User: What is the target?

Reply: It is deoxyribose-phosphate aldolase from the Microgenomates group, possibly just one domain of it.

User: The binder is an antibody Fv, with heavy chain HC and light chain LC, each numbered sequentially.

Target: MNSINPKVLDFANHSADATEKDIQKLCEAVLQYGFNSAFVNPIHVKLAKSYVQDKAKVGTVISFPLGQDIRDVKIHSIREAIQDGADELDVVPR

Starting design: VH: EVQLLESGGRLVQPGGSLTLSCAASGFTIEDYYMSWLRQAPGKGLEWVSGIIALAGIPYYAASVKGRFTISRDNSKNTLYLQMNSLTADDTAVYYCAKDEREESGAYGMDYWGQGTLVTVSS VL: DIQMTQSPSTLSASVGDRVNITCRASQSILGYLAWYQQKPGKAPKFLMYKASILYTGVPSRFSGSGSGTEFTLTISSLQPDDFATYYCQHYSMKTRTFGQGTKVEIK

This is the structural model for those sequences.
Amino acid sequence: MNSINPKVLDFANHSADATEKDIQKLCEAVLQYGFNSAFVNPIHVKLAKSYVQDKAKVGTVISFPLGQDIRDVKIHSIREAIQDGADELDVVPR
Amino acid sequence: EVQLLESGGRLVQPGGSLTLSCAASGFTIEDYYMSWLRQAPGKGLEWVSGIIALAGIPYYAASVKGRFTISRDNSKNTLYLQMNSLTADDTAVYYCAKDEREESGAYGMDYWGQGTLVTVSS
Amino acid sequence: DIQMTQSPSTLSASVGDRVNITCRASQSILGYLAWYQQKPGKAPKFLMYKASILYTGVPSRFSGSGSGTEFTLTISSLQPDDFATYYCQHYSMKTRTFGQGTKVEIK
């Protein structure tokens, strides 16, 4: 069995019903196990960043899951996520 | 079939200005994180500037911030680097490069152009 | 900007040797490290990202390890095609920095 290096893993919760408490638990796990990043829905980027600060990165998804947002909407979502502190973006392609 | 072709490098006097171009083919430039990098003769690689996919937000190395401007023209599928206030330290071969990840950004540059030489000398 | 320091600057080795190249960051970059290979007169080739994930088509004799501030590129059995200069690069921030390079030469 090959061991997995946690530093190459992202840890995610971008379910539709993720709560702020779920995001806190996610971020605590990221810090405890030394994952590179926490991936969250865009509305939780600020919160996740407040927990991990400079000890891990925060990623988010754009146009998840269908990739069907109009291009200008994708662009605005990207700008807002970066402004909120997102370090990584996973943009669902059209 | 991905190609990146840099052009515009030439001899420029200190304090001068120059615009480099990078014509892209085989992919849509707007959909990728794009970078300018440079390598002084006999020296190592230096990242100069990047521009993110879609939103087009630019980032700069400290050594060039305020002097250089990265931009793109999506209709021409071309990346640009406007260089102002040039000094001898800016003498290098300049490369443009494409990130390997579509839209998501910035893990590593998998396709590079051939480079264009900028020489800053009196 | 984060400084990246490689060691050694130059390494002499024979085909079949195990080669280790070290990269040290001036502050933690977590696992956000990439490695590149460059041959004279050519543009660099992307080898791996996240310190240890190989880019497509890179031979399995290449491997990477490390996190935080110290990283290692390993070539398990050096081949003739592997004589080149190797660069580490962080991408943990908006800006990026390359190490100064490690030249792997034929002994």
């Amino acid at each position: 069995m090959n061991s997995i290096n946690p530093k190459v893993l992202d840890f995610a919760n971008h379910s539709a019903d993720a709560t702020e408490k779920d995001i806190q638990k996610l971020c605590e796990a990221v810090l405890q196990y030394g994952f590179n990043s926490a991936f969250v829905n865009p509305i939780h980027v600020k919160l996740a960043k407040s927990y991990v600060q400079d000890k891990a990165k925060v990623g988010t998804v754009i146009s998840f899951p269908l990739g069907q947002d109009i291009r200008d909407v994708k662009i605005h979502s990207i700008r807002e996520a970066i402004q909120d502190g997102a370090d990584e973006l996973d943009v669902v392609p059209r | 079939e991905v190609q990146l072709l840099e052009s515009g490098g030439r001899l420029v006097q200190p304090g001068g200005s120059l615009t480099l171009s990078c014509a892209a083919s085989g992919f849509t430039i707007e959909d990728y994180y794009m970078s300018w990098l440079r390598q002084a003769p006999g020296k190592g690689l230096e990242w100069v500037s990047g521009i993110i996919a879609l939103a087009g937000i630019p980032y700069y190395a400290a050594s060039v911030k305020g002097r250089f401007t990265i931009s793109r023209d999506n209709s021409k599928n071309t990346l640009y680097l406007q260089m102002n206030s040039l000094t001898a330290d800016d003498t290098a071969v300049y490369y443009c490069a494409k990130d390997e990840r579509e839209e998501s950004g910035a893990y590593g540059m998998d396709y590079w152009g051939q480079g264009t030489l900028v020489t800053v000398s009196s | 900007d984060i400084q990246m320091t490689q060691s050694p600057s130059t390494l002499s080795a024979s085909v079949g040797d195990r080669v280790n190249i070290t990269c040290r960051a001036s502050q933690s970059i977590l696992g956000y490290l990439a490695w590149y290979q460059q041959k004279p007169g050519k543009a660099p080739k992307f080898l791996m990202y996240k310190a240890s994930i190989l880019y497509t088509g890179v031979p399995s004799r290449f491997s990477g390890s490390g996190s935080g501030t110290e990283f290692t590129l390993t070539i398990s059995s050096l081949q003739p095609d592997d004589f080149a200069t190797y660069y580490c690069q962080h991408y943990s921030m908006k800006t990026r920095t390359f190490g100064q390079g490690t030249k792997v030469e034929i002994k």

Where is the site?

Reply: It spans a target helix bearing Arg71, Ile75, Ile78 and Arg79, a strand from Glu88 to Val91, and a patch around Asn36 and Lys57. HC mainly faces the helix, and LC the patch. All structures and binding effects here are computed, so however believable, they remain unmeasured.

User: What happens with tryptophan in place of HC Leu54 and valine in place of HC Ser104?

Reply: Predicted affinity is far lower. Leu54 rests on target Ile78, and Ser104 grazes the strand, but this candidate has no reliable pose. Tryptophan may crowd the helix, though either change could be responsible.

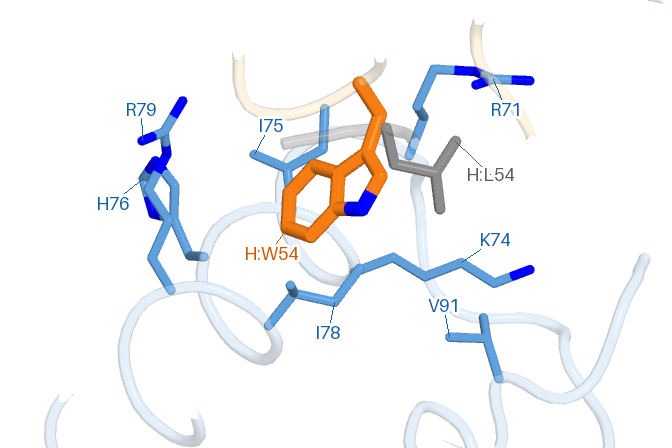
Tryptophan in place of HC Leu54, overlaid on the earlier pose near target Ile75 and Ile78, with the old side chain gray, the new orange and target residues blue. Throughout, dashed lines are the polar contacts of just the one model drawn; only those that persist from model to model count as bonds in the text.

User: And proline in place of HC Glu102, with leucine in place of LC Met93?

Reply: This is expected to help, and it becomes the current lead. Position 102 makes no lasting contact either way, while Leu93, unlike methionine, settles against target Asp87 and Leu89. HC Gly105 gains a backbone hydrogen bond to target Leu89, and LC Ser92 loses its bond to target Lys57. Proline might contribute by stiffening its loop.

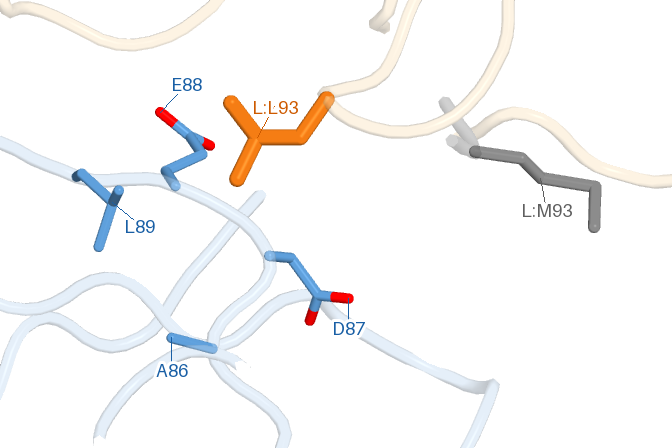
Leucine in place of LC Met93, near target Asp87 and Leu89.

User: Asparagine in place of HC Ser104, and leucine in place of LC Tyr32?

Reply: The pair is expected to hurt. Asn104, like serine, only skims the target. Tyr32 lies against target Asn36, Lys57 and Glu88 and hydrogen-bonds to Glu88, whereas leucine just brushes Glu88. The missing ring is a plausible cause.

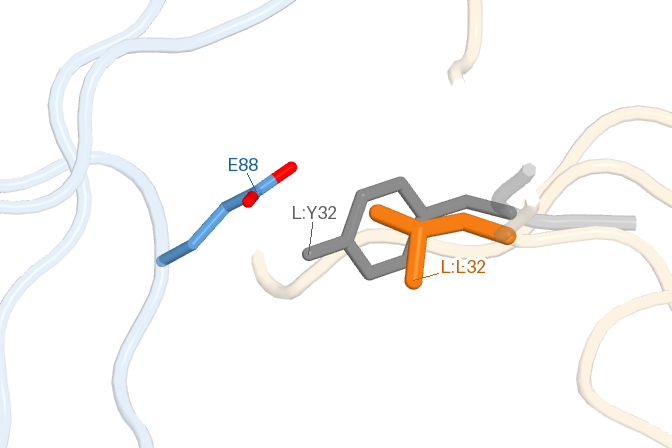
Leucine in place of LC Tyr32, beside target Glu88.

User: What about valine in place of HC Ala55 and aspartate in place of LC Ser52?

Reply: Predicted affinity drops sharply, and no dependable pose emerges. In the current lead, Ser52 hardly reaches target Val8, but Ala55 nestles against target Ile78 and Arg79, its backbone bonding to Arg79. A branched side chain may not fit there.

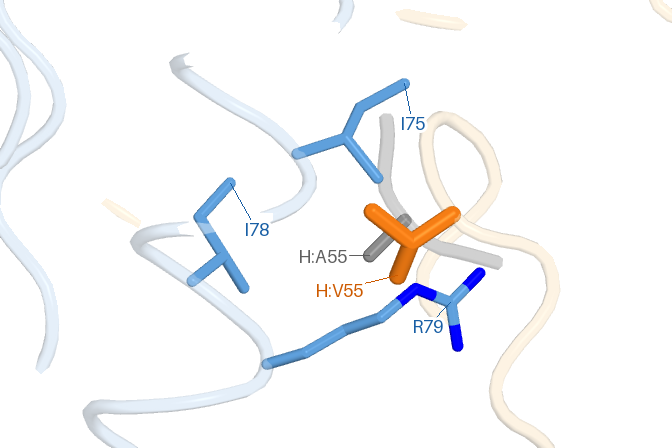
Valine in place of HC Ala55, overlaid on the earlier pose near target Ile78 and Arg79.

User: Aspartate in place of HC Glu30, with threonine in place of LC Gly31?

Reply: Predicted affinity is about the same, so the current lead stays. Asp30 keeps the salt bridge to target Arg71. Thr31 still bonds to target Asn36 and adds contacts with Lys7 and Val8, but hydrogen bonds from HC to target Glu88 and Leu89 disappear, perhaps offsetting that.

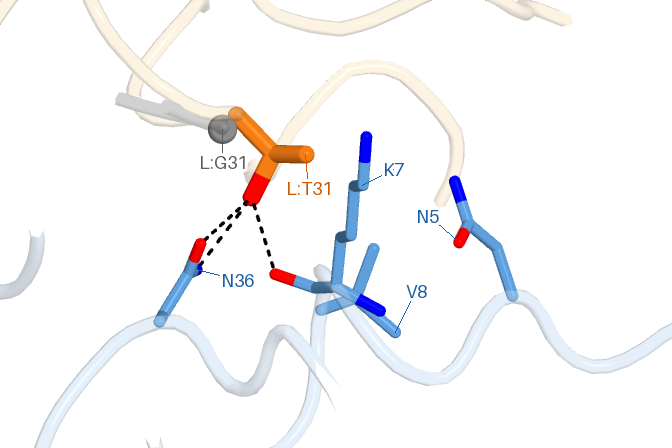
Threonine in place of LC Gly31, near target Lys7, Val8 and Asn36.

User: How do isoleucine in place of HC Ala55 and glycine in place of LC Lys50 fare?

Reply: They are expected to hurt badly, leaving no trustworthy pose. Glycine cannot make the salt bridge that Lys50 forms with target Asp10, and isoleucine adds bulk where alanine meets the helix. Either could account for it.

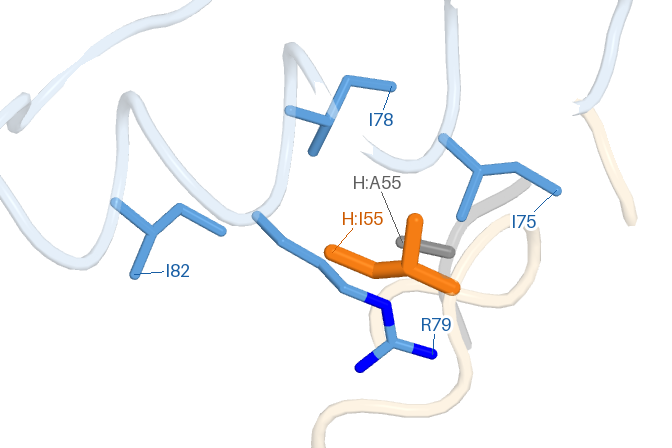
Isoleucine in place of HC Ala55, near target Ile75, Ile78 and Arg79.

User: Suppose isoleucine in place of HC Ala55 comes with methionine in place of LC Tyr32?

Reply: Predicted affinity is again far lower, and the pose is uncertain. Every candidate enlarging Ala55 has lost heavily, suggesting little room beside target Ile78 and Arg79. Each carries another change, though, and this one also removes the ring that lies against target Lys57 and Glu88.

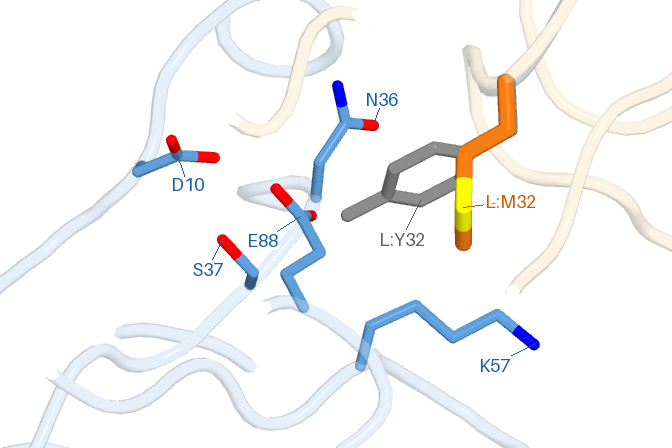
Methionine in place of LC Tyr32, overlaid on the earlier pose near target Asn36, Lys57 and Glu88.

User: Methionine in place of HC Tyr107, and glutamate in place of LC Leu30?

Reply: These changes are expected to hurt. Met107 loses tyrosine's hydrogen bond to target Glu88. Leu30 covers target Lys55, Ala56 and Lys57, whereas glutamate leaves them to bond with Asn36. That brings its negative charge near target Glu88, which probably repels it.

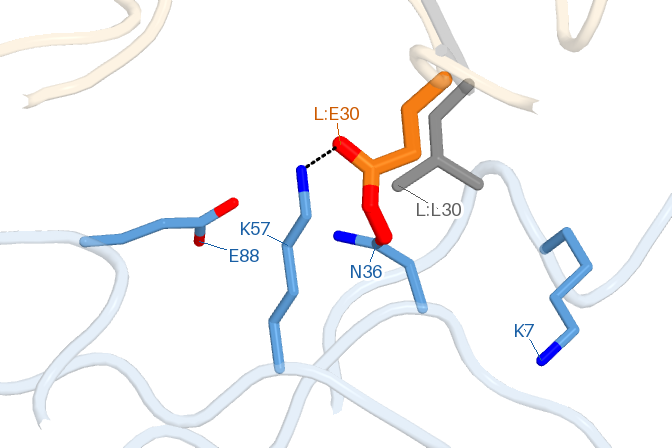
Glutamate in place of LC Leu30, near target Asn36, Lys57 and Glu88.

User: What of isoleucine in place of HC Glu30 and valine in place of LC Leu93?

Reply: Predicted affinity is lower. Uncharged isoleucine forfeits the salt bridge to target Arg71. The shorter valine gives up target Asp87 and Leu89 and merely grazes Lys57. Contacts gained elsewhere apparently fail to compensate.

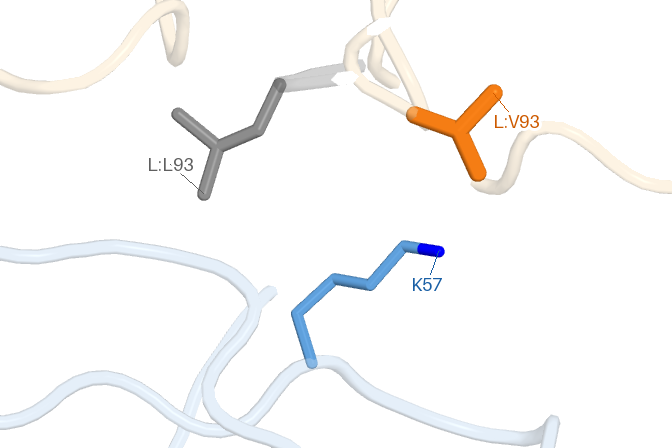
Valine in place of LC Leu93, beside target Lys57.

User: Isoleucine in place of HC Leu54, with phenylalanine in place of HC Ser104?

Reply: Predicted affinity is higher, making this the current lead. Ile54 keeps leucine's contact with target Ile78. Where serine scarcely touched, Phe104 presses against target Ile78, Leu89 and Val91, and it takes over the backbone bond to Leu89 from HC Gly105. Covering that hydrophobic surface likely outweighs losing the bond between HC Tyr107 and target Glu88, though neither change is tested alone.

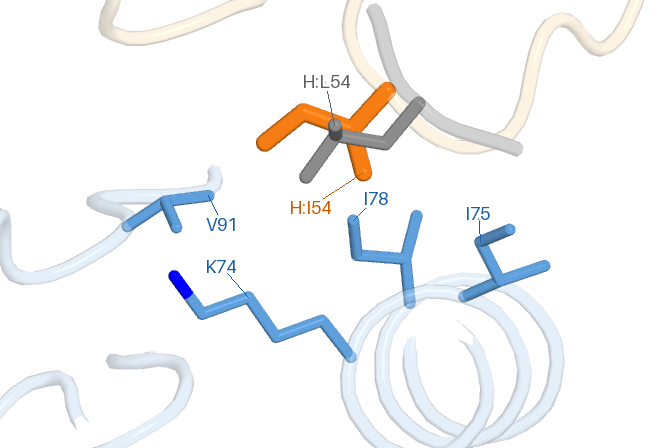
Isoleucine in place of HC Leu54, near target Ile75 and Ile78.

User: Valine in place of both HC Ile54 and LC Leu30?

Reply: The pair is expected to make little difference and is not kept. Val54 still meets target Ile78, while Val30 retains target Ala56 and Lys57 and adds Asn36, although LC Gly31 loses its bond there. Both positions seem to tolerate a smaller aliphatic side chain.

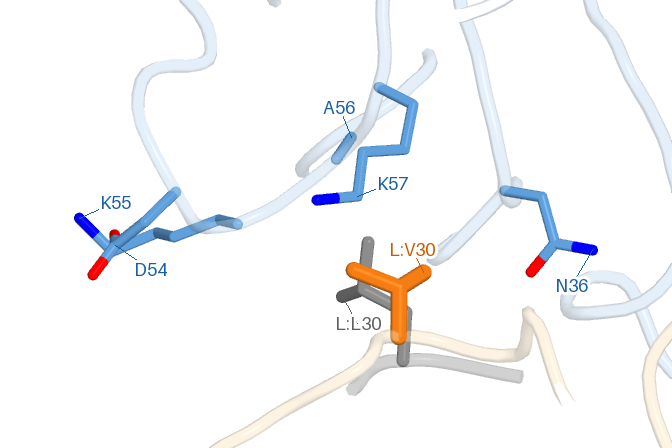
Valine in place of LC Leu30, near target Asn36, Ala56 and Lys57.

User: And aspartate in place of LC Leu30, with phenylalanine in place of LC Tyr49?

Reply: Predicted affinity falls steeply, with no credible pose. Tyr49, in the framework, has no stable target contact, so suspicion falls on replacing the leucine that rests on target Ala56 and Lys57. As with glutamate, an acid may suit this spot poorly despite the nearby lysines.

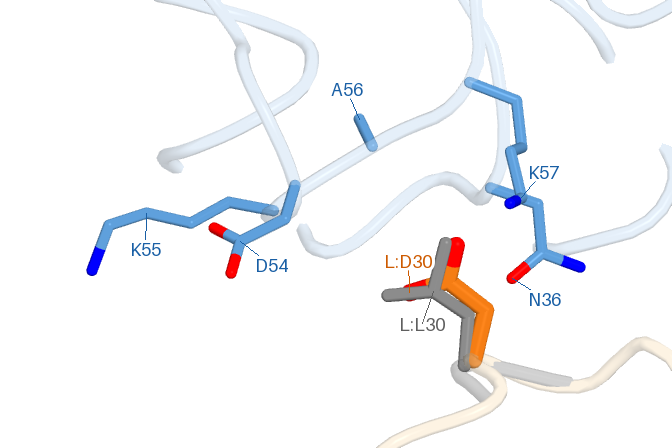
Aspartate in place of LC Leu30, overlaid on the earlier pose near target Ala56 and Lys57.

User: Aspartate in place of HC Glu30, and serine in place of HC Glu103?

Reply: This candidate is expected to help and becomes the current lead. Asp30 preserves the bridge to target Arg71. Glu103 sat against the like-charged target Asp90; serine removes that pairing and hydrogen-bonds to the backbone of target Leu89. HC Ile54 also shifts from target Ile78 to Arg71 and Ile75. Serine is the likelier contributor, since Asp30 appeared earlier in a neutral pair.

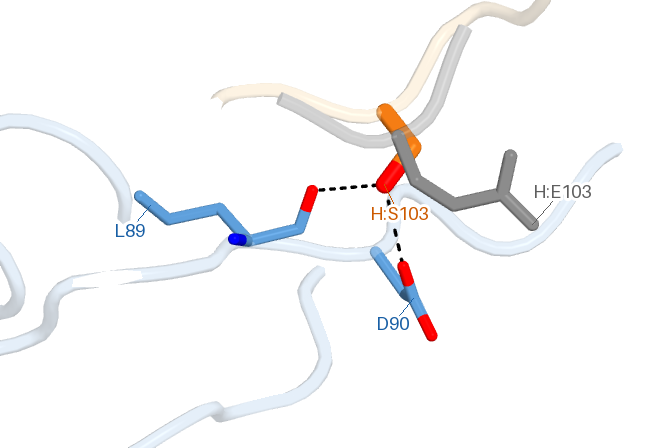
Serine in place of HC Glu103, near target Leu89 and Asp90.

User: What about tryptophan in place of HC Phe104 and valine in place of LC Tyr32?

Reply: Together they are expected to hurt greatly. Trp104 keeps the backbone bond to target Leu89 and contact with Val91, but trades packing on Leu89 for Ile78, and HC Ser103 loses its bond. Val32 abandons target Asn36 and Glu88 and hardly reaches Lys57, which may be the greater loss.

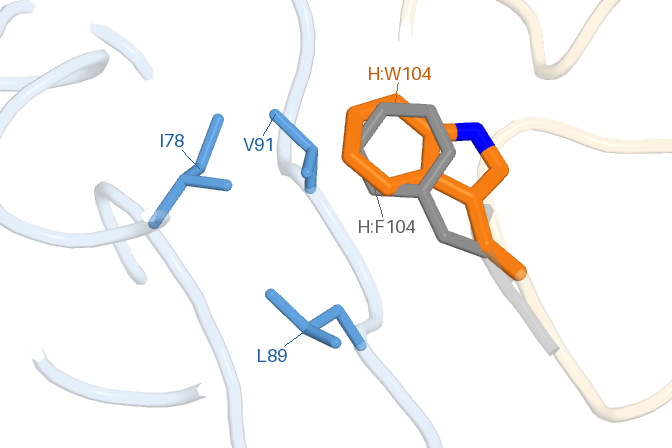
Tryptophan in place of HC Phe104, near target Ile78, Leu89 and Val91.

User: Glutamate in place of LC Tyr32, with threonine in place of LC Ser52?

Reply: Predicted affinity goes down. Position 52 stays at the fringe of the interface. Glu32 bonds to target Asn36 and touches Lys57, but replaces tyrosine's hydrogen bond to target Glu88 with a probably repulsive pairing of acids.

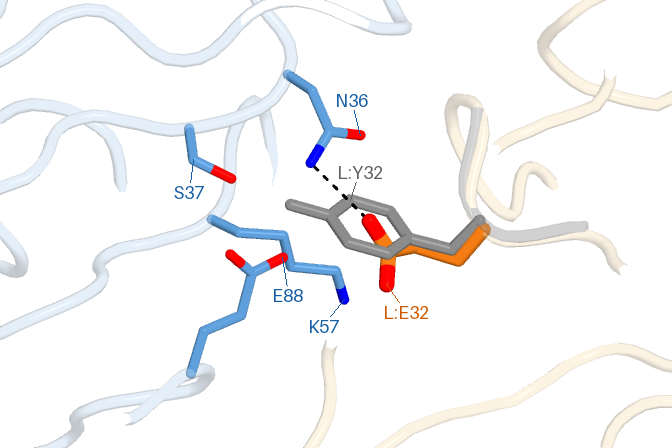
Glutamate in place of LC Tyr32, near target Asn36, Lys57 and Glu88.

User: Tyrosine in place of LC Leu30, and serine in place of LC Gly31?

Reply: These are expected to hurt. Tyr30 keeps target Lys55 and Lys57 but loses Ala56, and Ser31 gives up glycine's bond to target Asn36. LC Leu93 also leaves target Ile82. Yet the new residues bond to the target backbone at Asp54 and Lys7, so the contacts don't clearly explain the result.

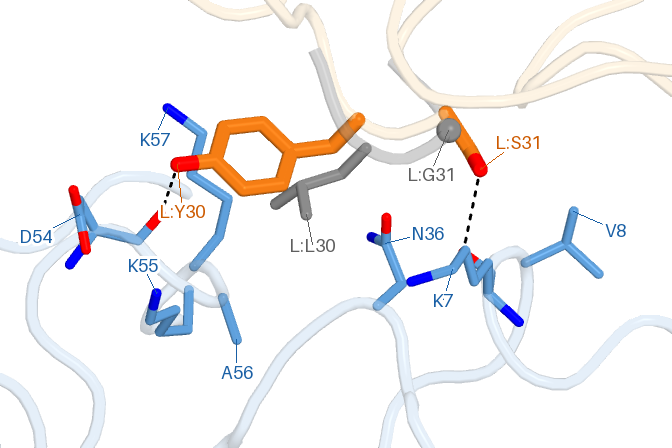
Tyrosine in place of LC Leu30 and serine in place of LC Gly31, near target Lys7, Asn36 and Lys57.

User: Lysine in place of both HC Phe104 and LC Leu93?

Reply: Predicted affinity is much lower, and the pose shifts. Lys104 loses phenylalanine's hold on target Leu89 and Val91, only brushing Pro93, while LC Lys93 loses leucine's contact with target Ile82. Burying charges against these hydrophobic residues is probably too costly.

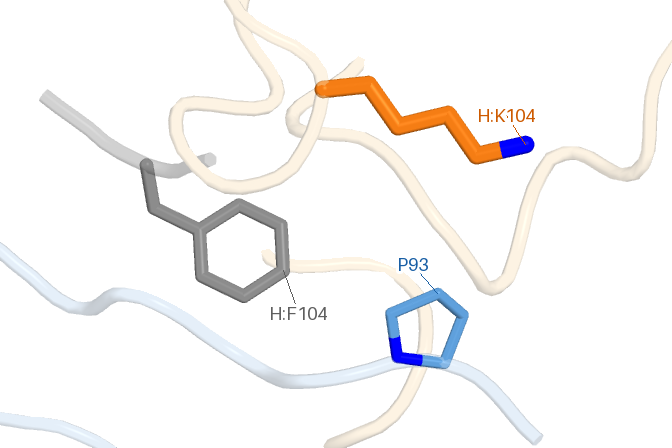
Lysine in place of HC Phe104, beside target Pro93.

User: Tryptophan in place of HC Tyr59, with phenylalanine in place of LC Tyr32?

Reply: Predicted affinity is essentially unchanged, so the current lead stands. Trp59 leans on target Ile82, which tyrosine only grazed. Phe32 loses the hydrogen bond to target Glu88 but still lies against Asn36, Lys57 and Glu88. The ring seems to matter more than the hydroxyl, although tryptophan could mask a loss.

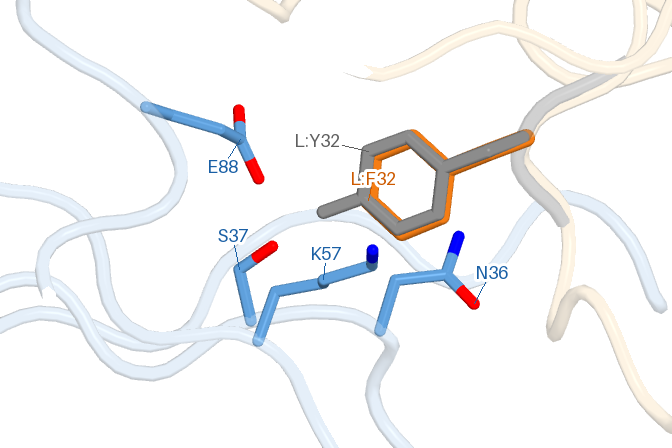
Phenylalanine in place of LC Tyr32, near target Asn36, Lys57 and Glu88.

User: Which design is best overall?

Reply: The current lead, which carries HC Asp30, Ile54, Pro102, Ser103 and Phe104, plus LC Leu93. Its predicted affinity is far higher than the starting design's, and its interface is modelled with confidence.

Final design: VH: EVQLLESGGRLVQPGGSLTLSCAASGFTIDDYYMSWLRQAPGKGLEWVSGIIAIAGIPYYAASVKGRFTISRDNSKNTLYLQMNSLTADDTAVYYCAKDERPSFGAYGMDYWGQGTLVTVSS VL: DIQMTQSPSTLSASVGDRVNITCRASQSILGYLAWYQQKPGKAPKFLMYKASILYTGVPSRFSGSGSGTEFTLTISSLQPDDFATYYCQHYSLKTRTFGQGTKVEIK

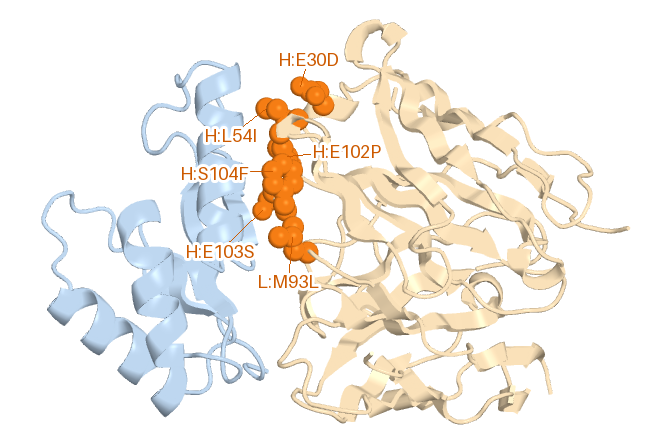
The whole final complex, with the target pale blue, the binder pale orange and side chains that differ from the start as orange spheres.

User: So what does this target want from a binder?

Reply: Along the target strand, the predictions favor phenylalanine at HC 104, covering Leu89 and Val91, and a small, neutral hydrogen-bonding residue at HC 103. On the helix, they favor an acid at HC 30 for target Arg71, a medium aliphatic residue at HC 54, alanine at HC 55 beside target Arg79, and leucine at LC 93 against target Ile82. Around target Asn36, Lys57 and Glu88, they favor an aromatic ring at LC 32 and leucine or valine at LC 30.

They disfavor extra bulk at HC 54 and 55, lysine against the hydrophobic surface, and acids facing target Glu88 or Asp90. Because the changes come in pairs, each preference is an inference.